Mutational analysis of a minibinder against a Uma2 family endonuclease

The target is a Uma2 family endonuclease from an Anaerolineae bacterium.

Target sequence: MVSQTNPIQAVRTAEEFDAFLAQFHTGDEIYEFIGGEIVEVPSNPYASEVGGTIFFFFKLFVREHAIAGHVTPADGGYWVSGERYAPDVAYISQERLPEPITKGYCPNPPNLAVEVVSDETSSEELNRLRWKITNYLAAETVAWVVFPVSQRVEVYVPGQPVQLLGIDDTLDGGTILPGFQLPVREIFK

Starting binder sequence: MDMSGFSEAEKGVIKRLFALIKEYKDDEIIREFAIGLLRDLIKRAEERGIYNEAYEEIKRVLKELE

Structure prediction before any mutation:
């Protein structure tokens, strides 16, 4: 029996989020469960295009090198540190996802998640993102945070200092996708 | 540390954020990251009347970073 603590009010659980998706979701909206809240992922055509470009290069690389892992676009969802996220692009290894998931969210975190910022001036969006990054790192997920307007990328690798990459730098797949390289300039063309 | 009143999600983020600050507080990006998230956690706590030991530590750490 779960005991109710008095200070926890209106907190929605991940299970309630899963039920919400199954029962009430009738559109194309993408939802996340962040900080005990259901949040609709904001839409922005340029941010969407940037995410699509990154997805394209990840998918091309995975296919060309016969890598058994999976690359998902923005509507692919994952369990991350007890929450439910839908990063704009994700890579998950075959080890973490041996068989495709055809319903609901993947019950394991991605190895690499890419988050494209839609409004770089929104403290609310940035703090939700910081919340997610904290949980990605705890799940041993590398996070790339892409800023389309300022044309920069913050790279968060568990156990390492944050790297800040500008337009003249190159993103590196590291140990997750050895040999993968993506010039930052290519993301924003 | 007394975290009574915070949700399990909030407790998790608080602990992980403190670990991140301890290791990387001299990193300018992490410092700005932490200031933003600590302020958000304080706001969440005050809106619900949570004034536990973790709340006080969050305020102390925020002051140190600002």
């Amino acid at each position: 029996m779960v005991s109710q603590t008095n200070p926890i009010q209106a907190v929605r659980t991940a299970e309630e989020f899963d039920a919400f998706l199954a029962q009430f979701h009738t559109g194309d909206e993408i939802y996340e469960f962040i900080g005990g809240e259901i949040v609709e992922v904001p839409s922005n055509p340029y941010a969407s295009e940037v995410g699509g470009t990154i997805f394209f290069f990840f998918k091309l690389f995975v296919r060309e090198h016969a890598i058994a892992g999976h690359v998902t676009p923005a509507d692919g969802g994952y369990w991350v540190s007890g929450e439910r996220y839908a990063p704009d692009v994700a890579y998950i290894s075959q080890e973490r996802l041996p068989e495709p998931i055809t319903k609901g969210y993947c019950p394991n975190p991605p190895n690499l998640a890419v988050e494209v910022v839609s409004d770089e001036t929104s403290s609310e969006e940035l703090n939700r993102l910081r919340w997610k990054i904290t949980n990605y790192l705890a799940a041993e997920t590398v996070a790339w945070v892409v800023f389309p307007v300022s044309q920069r990328v913050e790279v968060y690798v568990p156990g390492q200092p944050v790297q800040l990459l500008g337009i003249d730098d190159t993103l590196d797949g590291g140990t997750i996708l050895p040999g993968f390289q993506l010039p930052v300039r290519e993301i924003f063309k | 540390m007394d975290m009574s009143g915070f949700s399990e999600a909030e407790k998790g983020v608080i602990k992980r954020l403190f670990a991140l600050i301890k290791e990387y507080k001299d990193d300018e990006i992490i410092r700005e990251f932490a200031i933003g998230l600590l302020r958000d956690l304080i706001k969440r706590a005050e809106e619900r009347g949570i004034y536990n030991e973790a709340y006080e530590e969050i305020k102390r750490v925020l002051k140190e970073l600002e």

All structures and effects on binding are computed, not measured.

As a result of p.Leu17Val/p.Leu37Tyr, predicted affinity falls sharply. In the starting binder, Leu17 on helix 1 grazes target Thr134, while Leu37 on helix 2 rests against target Arg130 and Trp131. The candidate cannot be placed reliably on the target. Tyrosine may crowd this surface and valine may weaken the helix, but neither effect is isolated. The starting design remains the baseline, the best design so far and the parent of the next candidate.

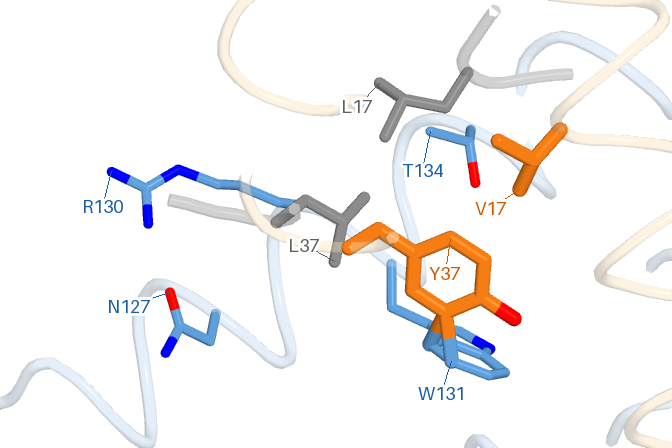
Binder mutations p.Leu17Val/p.Leu37Tyr with target Arg130, Trp131 and Thr134, showing old side chains in gray, new ones in orange and target residues in blue. The close-ups each come from a single predicted structure, whose polar contacts are dashed; the text counts only contacts that most of the models share.

Modelling suggests that, upon p.Ala9Arg/p.Val13Gln, the binder loses affinity. On helix 1, Ala9 only brushes target Glu83 and Trp131, whereas Arg9 forms a salt bridge with Glu83, lies against target Phe33, Gly35 and Gly36, and hydrogen-bonds to the Gly35 backbone. Gln13 keeps the valine's contact with target Trp131, but binder Glu10 loses its own. The added contacts do not explain the decline, and the baseline stands.

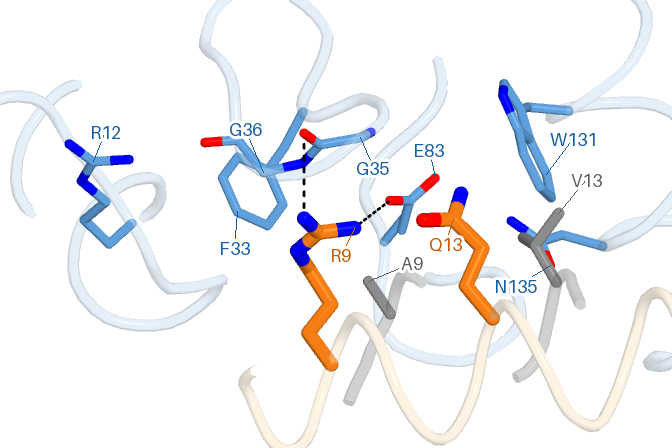
Binder mutations p.Ala9Arg/p.Val13Gln with target Phe33, Gly35, Glu83 and Trp131.

The p.Leu17Asn/p.Leu37Val candidate, modelled with the target, is seemingly a much weaker binder. No dependable complex emerges to show what becomes of the leucines' contacts with target Arg130, Trp131 and Thr134. Asparagine and valine both favor helices less than leucine does, so the binder's own fold may suffer.

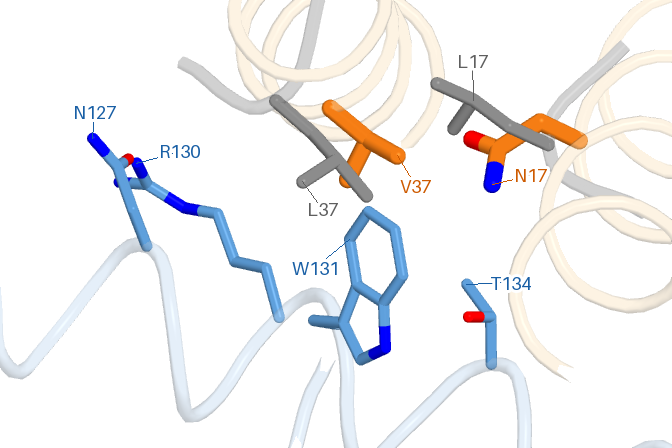
Binder mutations p.Leu17Asn/p.Leu37Val with target Arg130, Trp131 and Thr134.

With p.Gly5Leu/p.Asp27Leu, much of the computed affinity is lost. Both positions lie in binder loops. Residue 5 has no persistent target contact in either form, and residue 27 trades a faint contact with target Val162 for one with Pro161. Binder Tyr24 also loses its hydrogen bond to the target Gln160 backbone. These small changes hardly explain so large a loss, which may instead reflect how well glycine and aspartate suit turns.

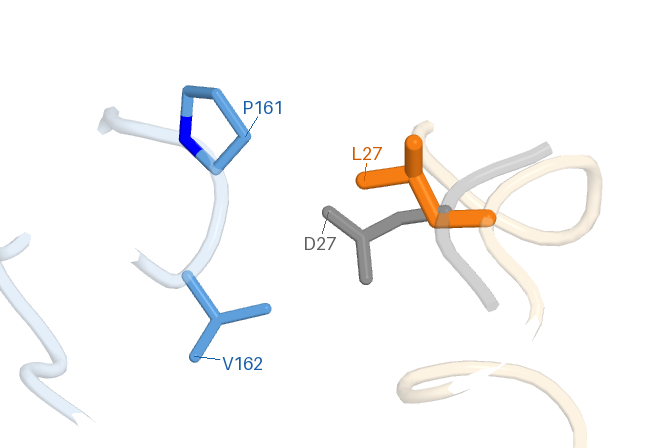
Binder mutation p.Asp27Leu beside target Pro161 and Val162.

Modelling indicates that p.Glu10Gln/p.Asp40His costs the binder a great deal of affinity. Gln10 on helix 1 still meets target Trp131, and His40 on helix 2 adds that ring to the aspartate's contact with target Asn127. Binder Arg44 gains a salt bridge with target Glu37 but leaves Trp131, and binder Tyr24 loses its bond to the target Gly159 backbone. These losses may contribute, although neither mutation can be singled out.

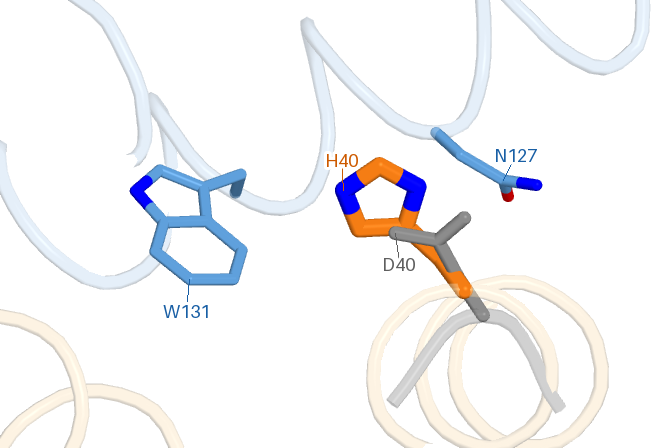
Binder mutation p.Asp40His with target Asn127 and Trp131.

In the modelled complex, the p.Phe6Lys/p.Arg44Tyr candidate appears to bind more weakly. Binder loop residue Phe6 has no lasting target contact, while Lys6 reaches target Gly36 and forms a salt bridge with Glu37. On helix 2, Arg44 hydrogen-bonds to the target Gly35 backbone and leans on Trp131, but Tyr44 merely skims target Glu37. The new charge pair apparently fails to replace what the arginine provides.

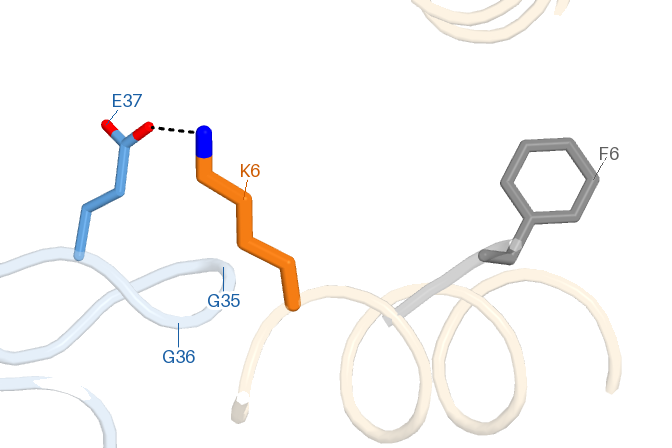
Binder mutation p.Phe6Lys near target Gly35, Gly36 and Glu37, with the old binder superposed on the new pose.

As a result of p.Phe33Asp/p.Leu37Ala, predicted affinity is essentially neither gained nor lost. Binder Phe33, on helix 2, sits against target Arg130, Ile133 and Tyr156. Asp33 gives up Ile133 but forms a salt bridge with Arg130 and a hydrogen bond with Tyr156, while approaching the like charge of target Glu154. Ala37 loses target Trp131 and scarcely reaches Arg130. Polar gains plausibly offset the lost packing, and the baseline is kept.

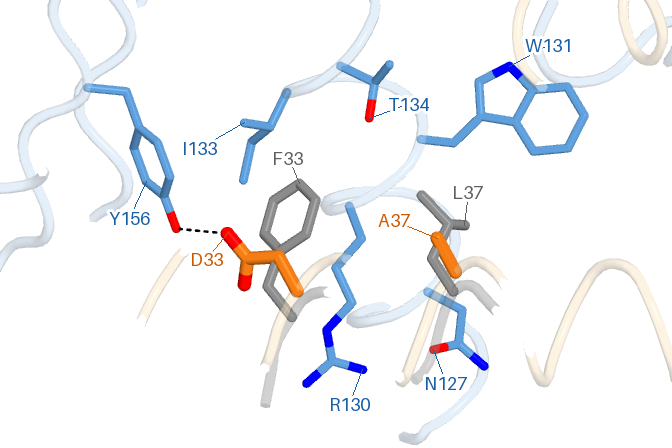
Binder mutations p.Phe33Asp/p.Leu37Ala with target Arg130, Trp131, Ile133 and Tyr156.

Modelling suggests that, upon p.Phe6Met/p.Phe33Glu, affinity drops steeply. In the baseline binder, Phe6 has no steady partner on the target, whereas Phe33 engages target Arg130, Ile133 and Tyr156. The candidate has no trustworthy binding geometry. Glutamate, being longer than aspartate, might fit poorly near target Glu154, but an effect of Met6 cannot be excluded.

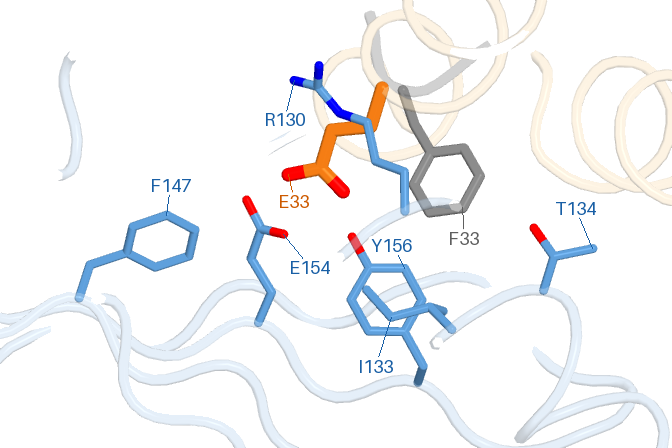
Binder mutation p.Phe33Glu, superposed on the baseline pose, with target Arg130, Ile133, Glu154 and Tyr156.

The p.Arg16Tyr/p.Leu37Val candidate is, by prediction, a far weaker binder. Arg16 on helix 1 normally lies along target Thr134 and Ala138 and hydrogen-bonds to Asn135, an arrangement that a rigid ring may not reproduce. Val37 again accompanies a large loss, though shortening alone is an unlikely cause, since Ala37 is tolerated alongside Asp33. The complex is too uncertain to reveal new contacts.

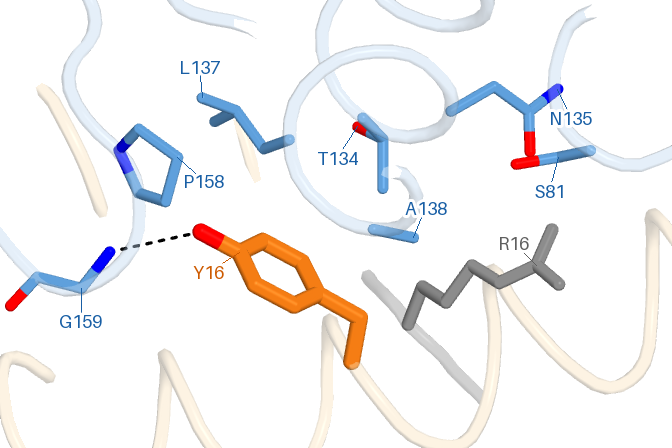
Binder mutation p.Arg16Tyr with target Thr134, Asn135 and Ala138.

Following p.Val13Ser/p.Ile30Met, computed affinity stays about level. Ser13 retains contact with target Trp131 and adds hydrogen bonds to Glu83 and Asn135. On helix 2, Met30 keeps target Val162 and extends to Tyr156. However, binder Glu10, Arg16 and Tyr24 lose their packing against target Trp131, Thr134 and Pro161, respectively. Gains and losses appear to cancel, and neither mutation is carried forward.

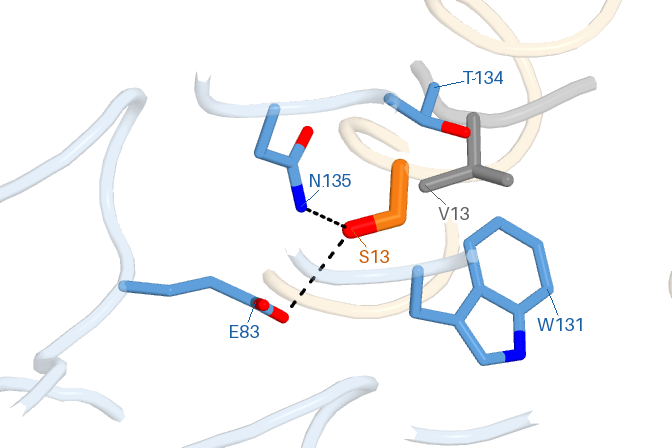
Binder mutation p.Val13Ser with target Glu83, Trp131 and Asn135.

According to the modelling, p.Leu20Gly/p.Gly36Ser leaves the binder with far less affinity. On helix 2, Ser36 turns the glycine's marginal contacts with target Asn127 and Arg130 into hydrogen bonds. Residue 20, on helix 1, makes no stable target contact before or after, so the interface does not account for the result. Glycine there may destabilize the helix or leave a cavity within the binder.

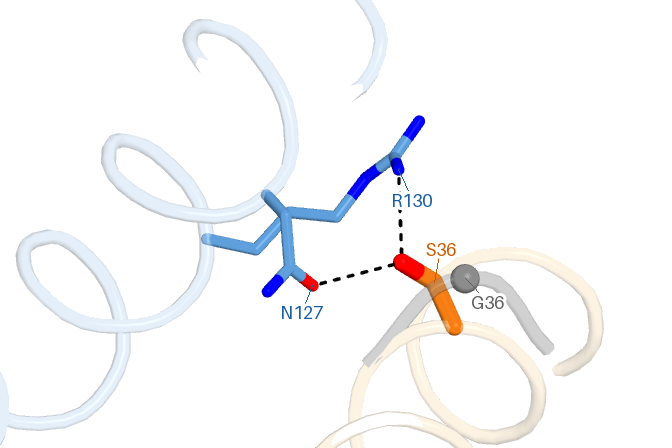
Binder mutation p.Gly36Ser with target Asn127 and Arg130.

The p.Ala9Asp/p.Arg44Ile candidate, modelled on the target, seems to be a weaker binder. Asp9 presses a negative charge against target Glu83, which alanine only grazes. Ile44 loses the arginine's contacts with target Gly35 and Trp131, and binder Arg16 no longer bonds to target Asn135. Charge repulsion and removal of Arg44 are both plausible causes, apparently outweighing a new hydrogen bond from binder Asp40 to target Asn127.

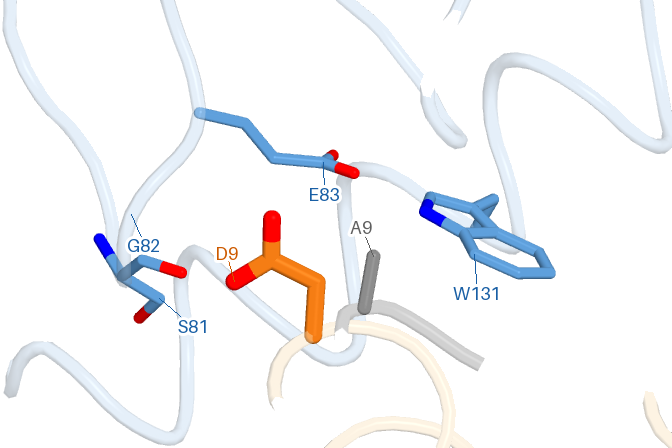
Binder mutation p.Ala9Asp with target Ser81, Glu83 and Trp131.

As a result of p.Ser7Glu/p.Asp27Ile, expected affinity is greatly reduced. Of these binder loop residues, Ser7 has no consistent target contact and Asp27 lightly touches target Val162. The candidate adopts no credible pose, so contacts offer no explanation. As with Leu27, a hydrophobic residue may disturb the loop between the helices, although neither replacement is tested alone.

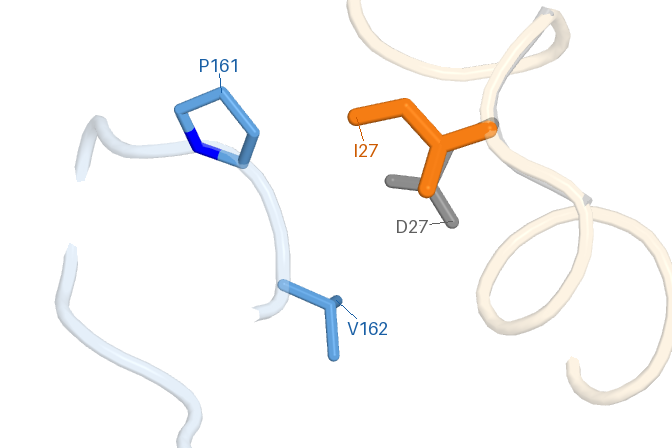
Binder mutation p.Asp27Ile, superposed on the baseline pose, with target Pro161 and Val162.

Modelling suggests that, upon p.Ser7Asn/p.Ala9Ser, the binder gains affinity. Unlike Ser7, Asn7 hydrogen-bonds to the target Gly35 backbone. Ser9 replaces the alanine's glancing contacts by nestling against target Gly35 and Glu83, with hydrogen bonds to Glu83 and the Gly36 backbone. Binder Tyr24 also gains a bond to the target Val157 backbone. Compact, neutral polar groups probably suit the target's glycine loop because they can pair with its backbone without adding charge. Both mutations enter the new baseline, their separate contributions unresolved.

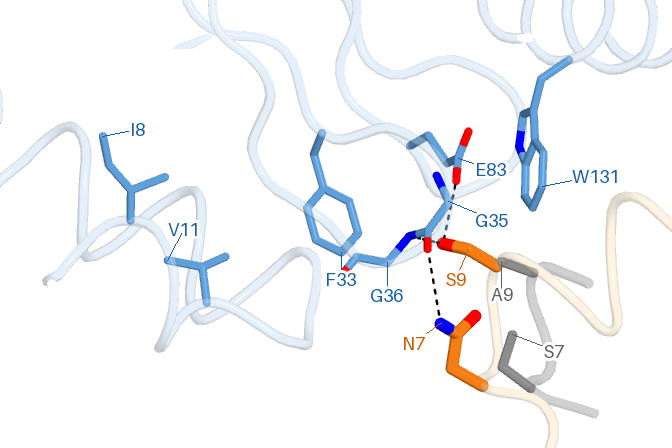
Binder mutations p.Ser7Asn/p.Ala9Ser with target Gly35, Gly36 and Glu83.

The p.Phe33Leu/p.Asp40Leu candidate, built on this baseline and modelled with the target, is seemingly a stronger binder. Leu33 keeps target Arg130 and Ile133 but releases Tyr156, which binder Ile29 now contacts. Leu40 retains the aspartate's contact with target Asn127 and adds Trp131. Binder Arg44 gains a salt bridge with target Glu37, while binder Tyr24 lets go of target Gln160. The earlier His40 candidate makes similar gains, but here Arg44 also stays on target Trp131, suggesting that leucine shares the ring more comfortably. The two mutations, untested separately, are adopted together.

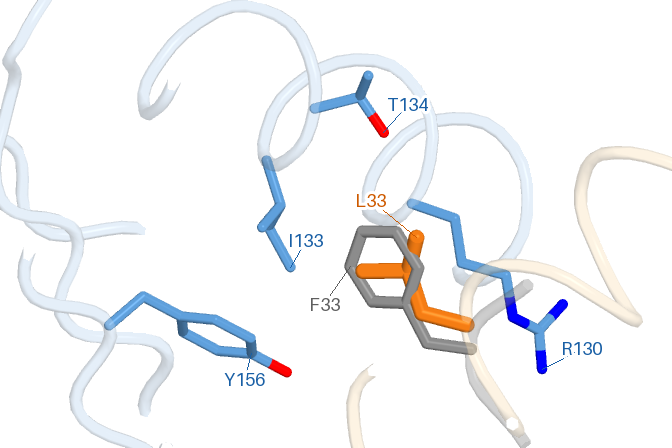
Binder mutation p.Phe33Leu with target Arg130, Ile133 and Tyr156.

The best design overall is p.Ser7Asn/p.Ala9Ser/p.Phe33Leu/p.Asp40Leu, which is predicted to bind far better than the starting design and has a confidently modelled interface.

Final binder sequence: MDMSGFNESEKGVIKRLFALIKEYKDDEIIRELAIGLLRLLIKRAEERGIYNEAYEEIKRVLKELE

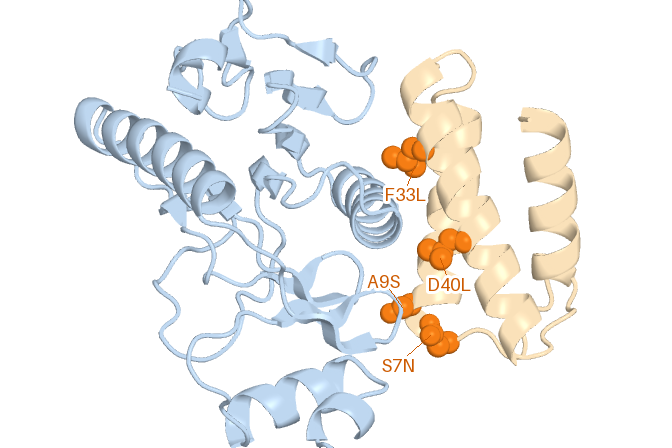
The whole final complex, with the target in pale blue, the binder in pale orange and side chains that differ from the start as orange spheres.

The predictions favor a binder that surrounds target Trp131 with largely aliphatic packing, here from Val13, Leu37, Leu40 and Leu41, flanked by Glu10 and Arg44. Binder Leu20, Ile29, Ile30 and Leu33 extend this hydrophobic face across target Ile133, Leu137, Tyr156, Val162 and Leu164. Around it, the models prefer polar anchors: neutral Asn7 and Ser9 at target Gly35, Gly36 and Glu83, the long Arg16 at target Ser81 and Asn135, Arg44 at target Gly35 and Glu37, and Tyr24 and Asp27 along the target backbone at Val157, Gly159 and Val162.

Because every candidate carries paired mutations, the cautions are tentative. In the binder, the predictions disfavor a charge at position 9, a hydrophobic residue at 27, valine or tyrosine at 37, and the tested replacements of Arg16, Leu17, Leu20 and Arg44. They favor adding hydrogen bonds while preserving the existing anchors and the residues likely to support the binder's fold.